User: This site on Variovorax glutathione peroxidase mixes hydrophobic side chains with charged ones and exposed backbone. How can a nanobody cover the greasy parts while giving the polar groups partners?

The target is: MTDATERPPLPDRLSTDARSPFHLPTAFEHEIGIRFNGKERLDVEEYCISEGWIKVPAGKTVDRKGHPLLLKLKGAVEVYYR

The starting nanobody is: QVQLVESGGGLVQAGDSLTLSCAASGRIDDNMAIGWFRQHPGKEREFVASILWLYKLTYYADSVKGRFTISRDDVKNMVYLQMNSLKPEDTAVYYCAARRLGFSVSEAEGFDYWGQGTQVTVSS

Structure prediction before any mutation:
Amino acid sequence: MTDATERPPLPDRLSTDARSPFHLPTAFEHEIGIRFNGKERLDVEEYCISEGWIKVPAGKTVDRKGHPLLLKLKGAVEVYYR
Amino acid sequence: QVQLVESGGGLVQAGDSLTLSCAASGRIDDNMAIGWFRQHPGKEREFVASILWLYKLTYYADSVKGRFTISRDDVKNMVYLQMNSLKPEDTAVYYCAARRLGFSVSEAEGFDYWGQGTQVTVSS
């Protein structure tokens, strides 16, 4: 039973990195909005609501395998379906 | 470090079809999203369509759903926008853009790499 108003609850923690144990491919069937300390962020690559943090790229620098250096920012995290 | 070059724009009649191409160079991997945006004169860029490289999942603005199709060619590193049933309202400069995979891939300010744009003009 699924309709437009019964999307599954968003996980407490979710990563855009397919190698992460917190990556859920089905979560990307819908776009997800993230507010951090009340402000929309478009650069989030992982979040955790209960621990209160997001991970964002520290610029455009990447390692040898193309993965960016991530910064963990502590604060209030809200997530929602767009 | 991704470079994007659009092509395929032009002048067409309402109801016509047109295919835009985006050639990508540099490093593209499974953690990328590619999108098409368009800009009407005097307005901000607006979302048209995007595709997640890994899953081939696609997203469309409501105004183009059912008429436009985004697709990719892994061998040629190409992304296409097939535009069918074109309307005068589709007249704009179309931009190819790229970003790392994110939770939302339909906002222009989330994209880091941009092509030069290609003009599409649809006459009535």

Advisor: We can compare each variant with the working design, meaning the best so far. Everything said here about structures and binding is computed rather than measured. Numbering runs sequentially along each chain, without an antibody scheme.

User: In the binder's CDR3 loop, Leu101 rests on target Thr16, Ser104 hydrogen-bonds to target Glu31 and Arg82, and Glu107 forms a salt bridge with that arginine. Would p.Leu101Ile, p.Ser104Thr and p.Glu107Pro together be worth keeping?

Advisor: No, predicted binding declines sharply. No reliable pose emerges, so the new contacts are unknown. Proline cannot form the salt bridge and may distort the loop, but this variant cannot single out one change.

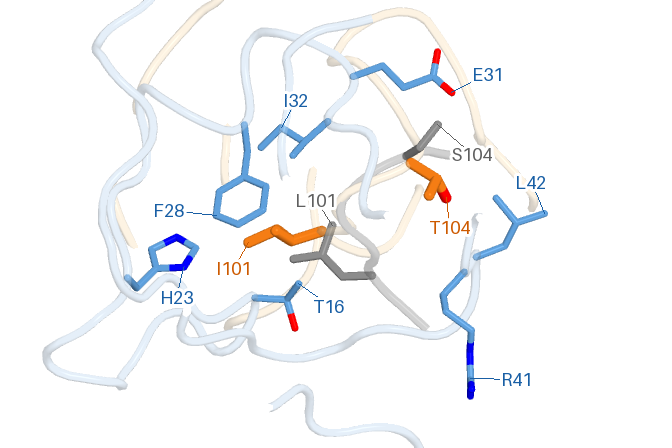
Changes p.Ser104Thr and p.Leu101Ile are shown near target Thr16, Glu31 and Ile32, with old side chains gray, new ones orange and target residues blue. Here and below, any dashes link polar atoms that lie close in one sampled model; some don't hold up in repeat predictions, and the text doesn't count them.

User: Binder Arg27, in CDR1, only grazes target Val62 and Gly66. How does p.Arg27Gly affect recognition?

Advisor: Predicted recognition looks essentially the same, so arginine stays. Glycine makes no lasting contact, and binder Ser104 stops packing against target Glu31. The arginine seems too peripheral to contribute much.

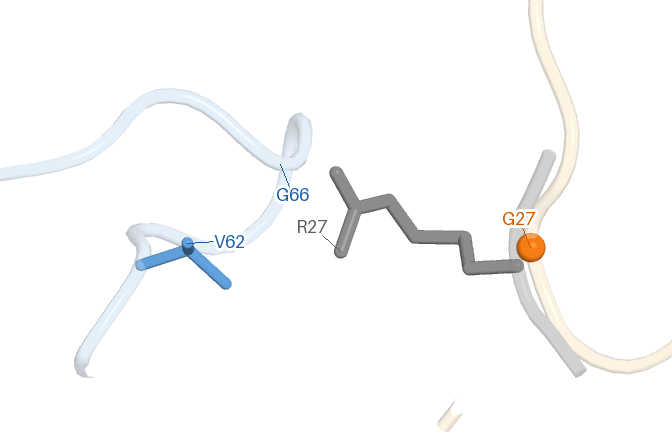
Change p.Arg27Gly is shown beside target Val62 and Gly66.

User: Binder Leu52 in CDR2 brushes target Phe28, while in CDR3 Gly110 brushes target Leu42 and Asp112 lies against target Lys60. Do p.Leu52Phe, p.Gly110Pro and p.Asp112His improve or spoil binding?

Advisor: They are predicted to spoil it badly. Binder Phe52 settles against target Phe28, and binder Asn31 gains a hydrogen bond to the backbone of target Ala18, but neither new CDR3 residue holds a contact. Stiffening that loop and removing an acid beside a lysine may outweigh the gains.

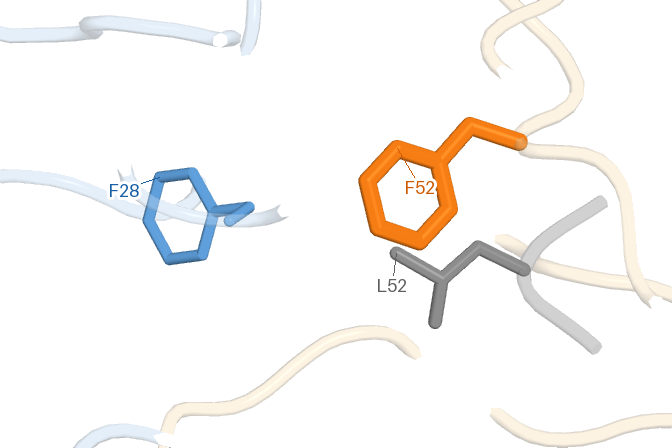
Change p.Leu52Phe is shown with target Phe28.

User: Binder Ser104 and Ser106 both hydrogen-bond to target Glu31, and binder Asp112 meets target Lys60. How does binding shift, if at all, with p.Ser104Gln, p.Ser106Pro and p.Asp112Tyr?

Advisor: It shifts far downward in the prediction, with no dependable pose. Proline has neither a hydroxyl nor a backbone NH to offer a carboxylate, and glutamine may be too long here, though the effects cannot be separated.

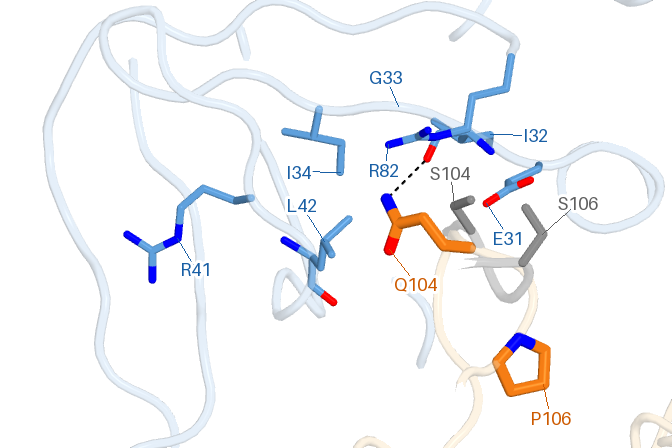
Changes p.Ser104Gln and p.Ser106Pro are shown near target Glu31, Leu42 and Arg82.

User: Binder Leu57 skims target Phe28 and Glu29, binder Val105 bonds through its backbone to target Glu31, and binder Glu109 skims target Leu42. Is a variant with p.Leu57Val, p.Val105Lys and p.Glu109Val worth synthesizing for tighter binding?

Advisor: No, it is expected to bind far worse, and its placement is uncertain. The old contacts don't readily explain this, since the side-chain contacts are marginal and lysine could still make the backbone bond.

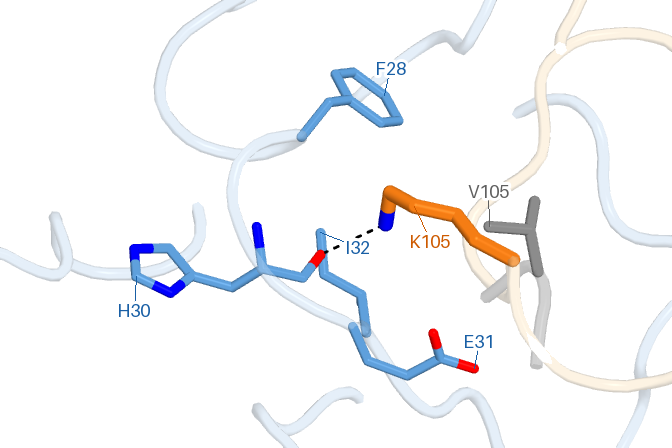
Change p.Val105Lys is shown near target Phe28, His30, Glu31 and Ile32.

User: In CDR2, binder Tyr55 hydrogen-bonds to target His23 and lies against it and Pro25. Binder Arg27 and Leu57 make only glancing contacts. Would p.Arg27Lys, p.Tyr55Asp and p.Leu57Thr disrupt binding?

Advisor: Yes, modelled binding weakens. Binder Lys27 and Asp55 hold no contact, Thr57 just reaches target Phe28, and binder Arg100 loses its bond to the backbone of target Gly66. A short, charged aspartate is probably a poor substitute for a ring covering this patch.

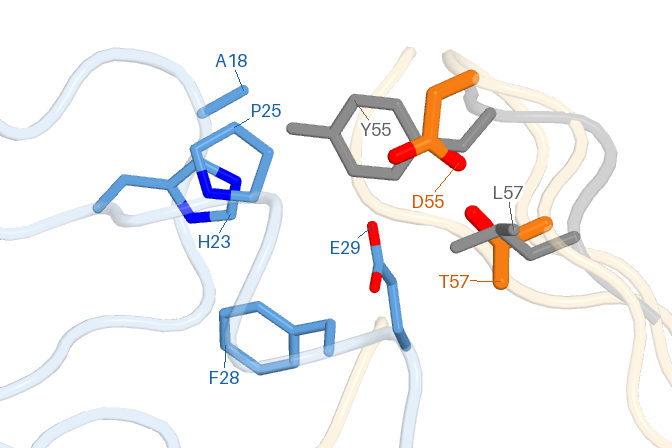
Changes p.Tyr55Asp and p.Leu57Thr are shown near target His23, Pro25 and Phe28.

User: Binder Phe103 nestles among target residues including Leu14, Phe28, Ile32, Ile34, Val44 and Tyr47, and pairs backbone to backbone with that Ile32. If p.Phe103Lys were adopted, would it be worth keeping?

Advisor: No, computed binding falls steeply, and no convincing pose remains. Although target Glu45 and Glu46 border the pocket, its lining is largely hydrophobic, so lysine would probably bury a charge while filling the space poorly.

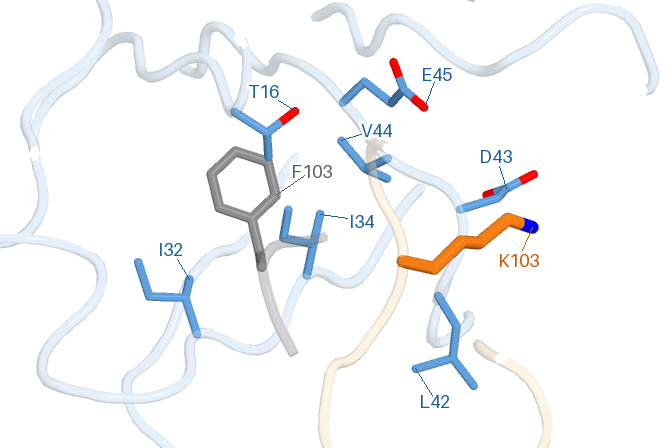
Change p.Phe103Lys is laid onto the earlier design's pose, among target Ile32, Ile34, Val44 and Glu45.

User: Binder Leu101 rests on target Thr16. What does p.Leu101Ile alone do to recognition?

Advisor: Predicted recognition improves, and this becomes the working design. Isoleucine touches target Thr16 more lightly, so contacts don't explain the gain. Its branching near the backbone may help shape the loop. The first variant's decline therefore probably involves its other changes.

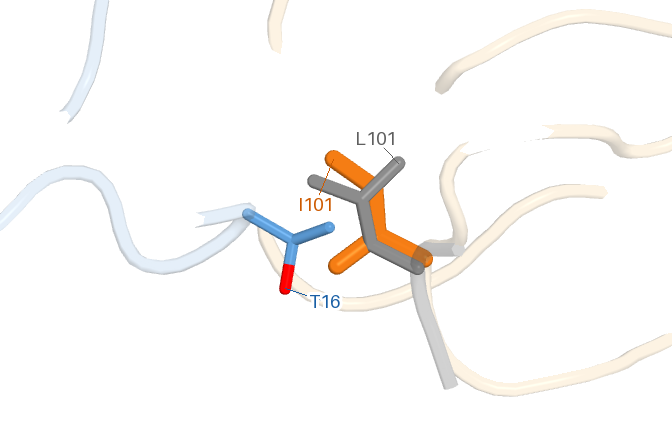
Change p.Leu101Ile is shown beside target Thr16.

User: Binder Leu54 grazes target Ala18, and binder Tyr55 covers target His23 and Pro25. Binder Glu107 pairs with target Arg82 and touches Leu42, but sits near the like-charged target Glu31. Do p.Leu54Tyr, p.Tyr55Leu and p.Glu107Tyr tend to help or harm binding?

Advisor: They seem to do neither in the prediction, so none is kept. Binder Tyr54 lies against target Ala18, Leu55 against target Pro25 and Phe28, and Tyr107 against target Leu42 and Arg82, hydrogen-bonding to the latter. Binder Ser104 trades its bond to target Glu31 for one to the Ile32 backbone. Gains plausibly balance losses.

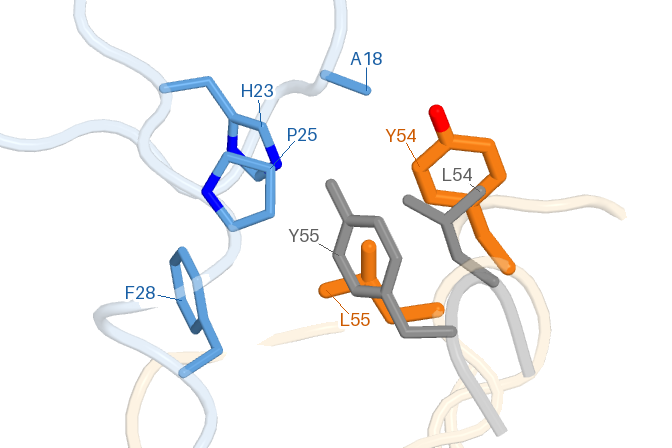
Changes p.Tyr55Leu and p.Leu54Tyr are shown near target Ala18, His23, Pro25 and Phe28.

User: Binder Leu52 brushes target Phe28, binder Tyr55 engages target His23 and Pro25, and binder Gly102 skims target Thr16 and Phe28. Does binding shift with p.Leu52Pro, p.Tyr55Asp and p.Gly102Ser?

Advisor: Predicted binding shifts downward. Binder Pro52 makes no stable contact, and Asp55 bonds to target His23 without the ring's packing. Binder Ser102 bonds to the backbone of target Leu42, binder Phe103 switches its backbone pairing from target Ile32 to Val44, and binder Ser104 loses its bonds to target Glu31 and Arg82. Either lost CDR2 packing or this CDR3 rearrangement could be responsible.

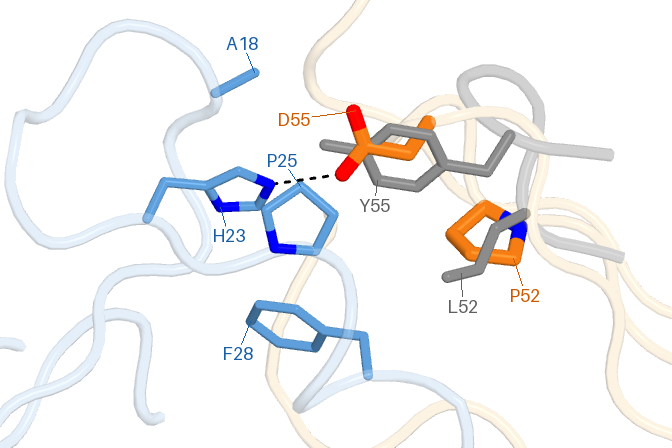
Changes p.Tyr55Asp and p.Leu52Pro are shown near target His23, Pro25 and Phe28.

User: Binder Arg100 forms a salt bridge with target Glu45 and leans on target Pro68. Is p.Arg100Pro worth making for tighter binding?

Advisor: No, it is predicted to bind much worse. Proline keeps neither contact. The lost charge pair probably matters, though proline may also bend CDR3 unfavorably.

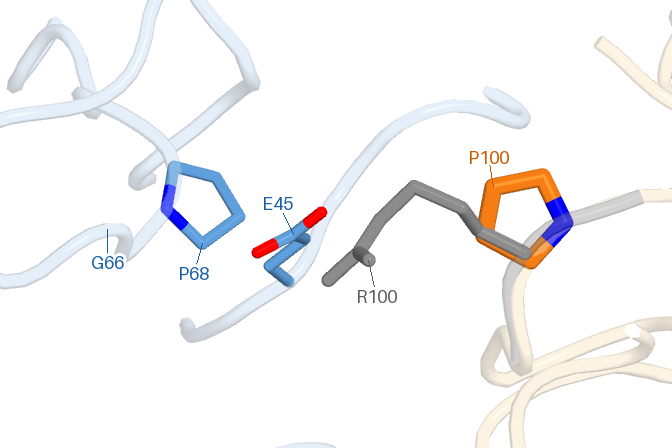
Change p.Arg100Pro is shown with target Glu45, Gly66 and Pro68.

User: Binder Tyr59, in CDR2, hydrogen-bonds to the backbone of target Phe28 and rests on target Glu31. Would p.Tyr59Trp disrupt binding?

Advisor: Yes, computed binding is weaker. Tryptophan still rests on the glutamate but loses the hydrogen bond, suggesting that tyrosine's hydroxyl supplies something a larger ring cannot.

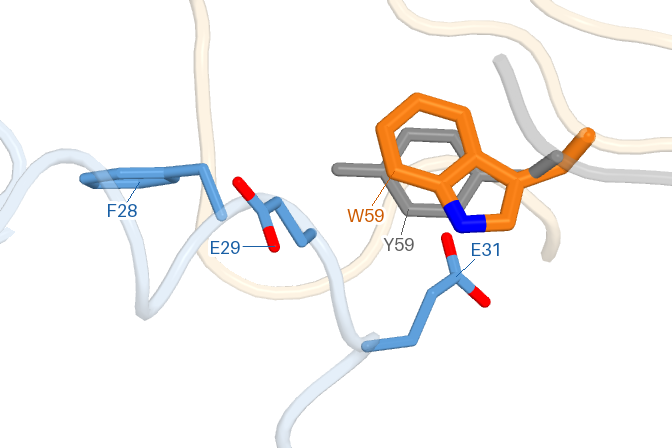
Change p.Tyr59Trp is shown with target Phe28, Glu29 and Glu31.

User: Binder Gly110 only just reaches target Leu42. Would p.Gly110Ser be worth adopting?

Advisor: Not especially; predicted binding barely changes, and glycine stays. Serine sits more fully against that leucine, but a small polar group probably gains little from a hydrophobic neighbor.

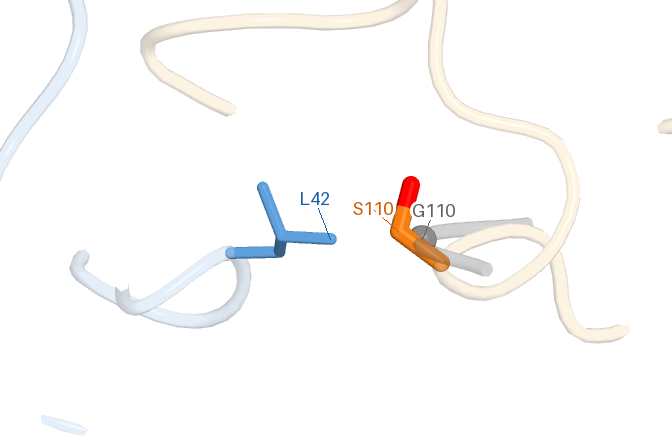
Change p.Gly110Ser is shown beside target Leu42.

User: The binder's CDR1 residues Met32 and Ile34 have no lasting target contact, and its Gly102 skims target Thr16 and Phe28. How do p.Met32Trp, p.Ile34Met and p.Gly102Ser affect recognition?

Advisor: Modelled recognition improves, and all three join Ile101 in the working design. Binder Trp32 and Met34 stay off the target, while Ser102 hydrogen-bonds to the backbone of target Val44. Binder Leu52 and Ile101 now press against target Phe28 and Thr16, respectively. The new bond may help, and CDR1 may support the neighboring loops. Still, no single change earns the credit, and the same serine appears in an earlier, poorer variant.

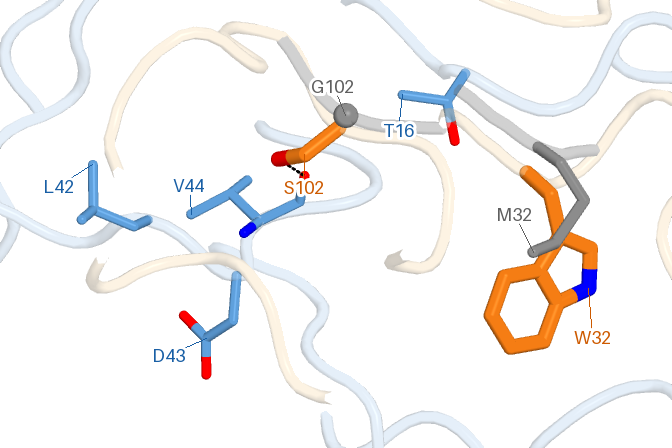
Changes p.Gly102Ser and p.Met32Trp are shown with target Thr16, Leu42, Asp43 and Val44.

User: Binder Glu109 lightly touches target Leu42. Does p.Glu109Asp improve or spoil binding?

Advisor: It is predicted to do neither, so glutamate stays. Aspartate keeps the charge and the faint contact, so the shorter reach seems unimportant.

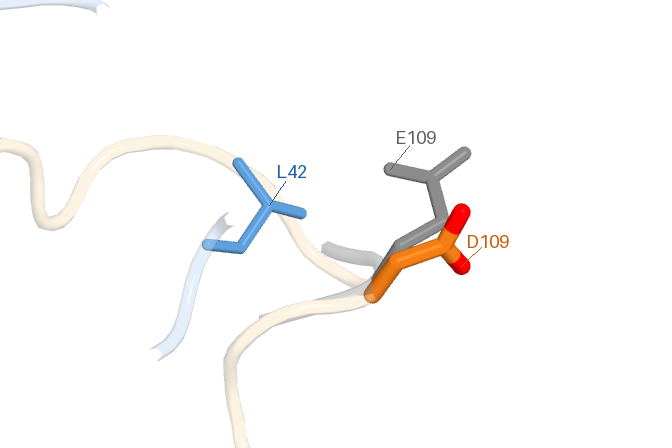
Change p.Glu109Asp is shown beside target Leu42.

User: In the working design, binder Leu54 now lies against target Ala18. Does binding move with p.Leu54Ile?

Advisor: Computed binding hardly shifts, and leucine stays. Isoleucine only grazes the alanine, which suggests that close packing here contributes little.

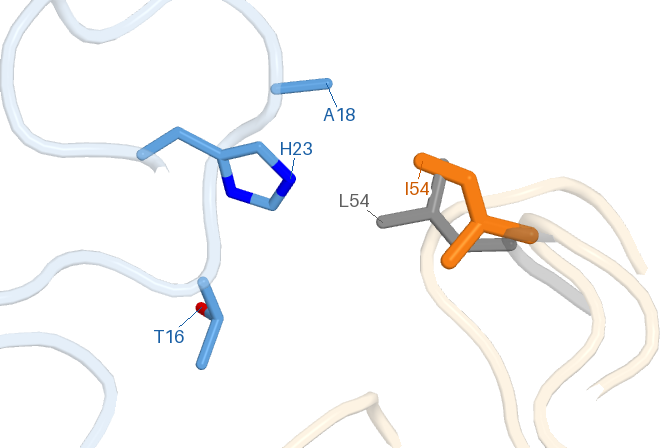
Change p.Leu54Ile is shown near target Thr16, Ala18 and His23.

User: Binder Arg99 hydrogen-bonds to the backbone of target Leu42, binder Ser104 to target Glu31 and Arg82, and binder Ser106 to that same glutamate. Is combining p.Arg99Asn, p.Ser104Thr and p.Ser106Thr worth a synthesis?

Advisor: No, it is expected to bind far worse. Binder Thr106 keeps its bonds, but Asn99 loses contact and Thr104 bonds to the backbone of target Ile32 instead of its charged partners. Binder Ser102 also moves its bond from target Val44 to Leu42. Shorter reach at binder position 99 and added bulk in the loop may together unsettle this network.

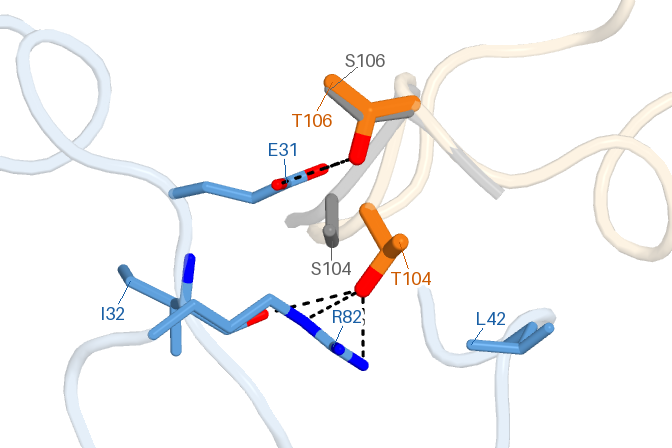
Changes p.Ser104Thr and p.Ser106Thr are shown near target Glu31, Ile32, Leu42 and Arg82.

User: Which design comes out best overall?

Advisor: The one carrying p.Met32Trp, p.Ile34Met, p.Leu101Ile and p.Gly102Ser. It is predicted to bind far better than the start, with a confidently modelled interface.

Its sequence is: QVQLVESGGGLVQAGDSLTLSCAASGRIDDNWAMGWFRQHPGKEREFVASILWLYKLTYYADSVKGRFTISRDDVKNMVYLQMNSLKPEDTAVYYCAARRISFSVSEAEGFDYWGQGTQVTVSS

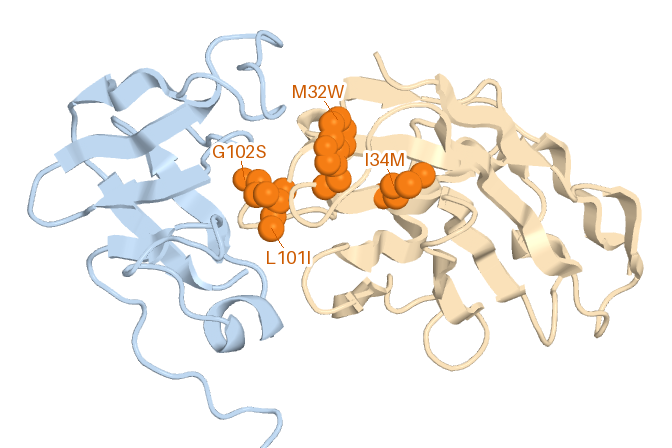
The whole final complex is shown with the target pale blue, the binder pale orange and side chains that differ from the start as orange spheres.

User: What does this target want from a binder?

Advisor: The predictions favor an interface led by CDR3, with the binder's aromatic Phe103 in the hydrophobic pocket. Around it, they favor binder Arg100 paired with target Glu45, isoleucine at 101, and Arg99 reaching the target backbone. Small hydrogen-bonding serines suit binder positions 104 and 106 by target Glu31, as does Ser102 when Trp32 and Met34 accompany it. The evidence for Arg99, the serines and CDR1 comes only from combined changes.

In the binder's CDR2, they favor Tyr59 with its hydroxyl, and a side chain at 55 that can cover target Pro25: tyrosine or, in one combination, leucine. Single changes at the peripheral binder positions 27, 54, 109 and 110 make little difference.

They disfavor lysine in the pocket and, with less certainty about the cause, aspartate at binder position 55 and new prolines in CDR2 or CDR3. Every variant carrying one of these is predicted to bind worse.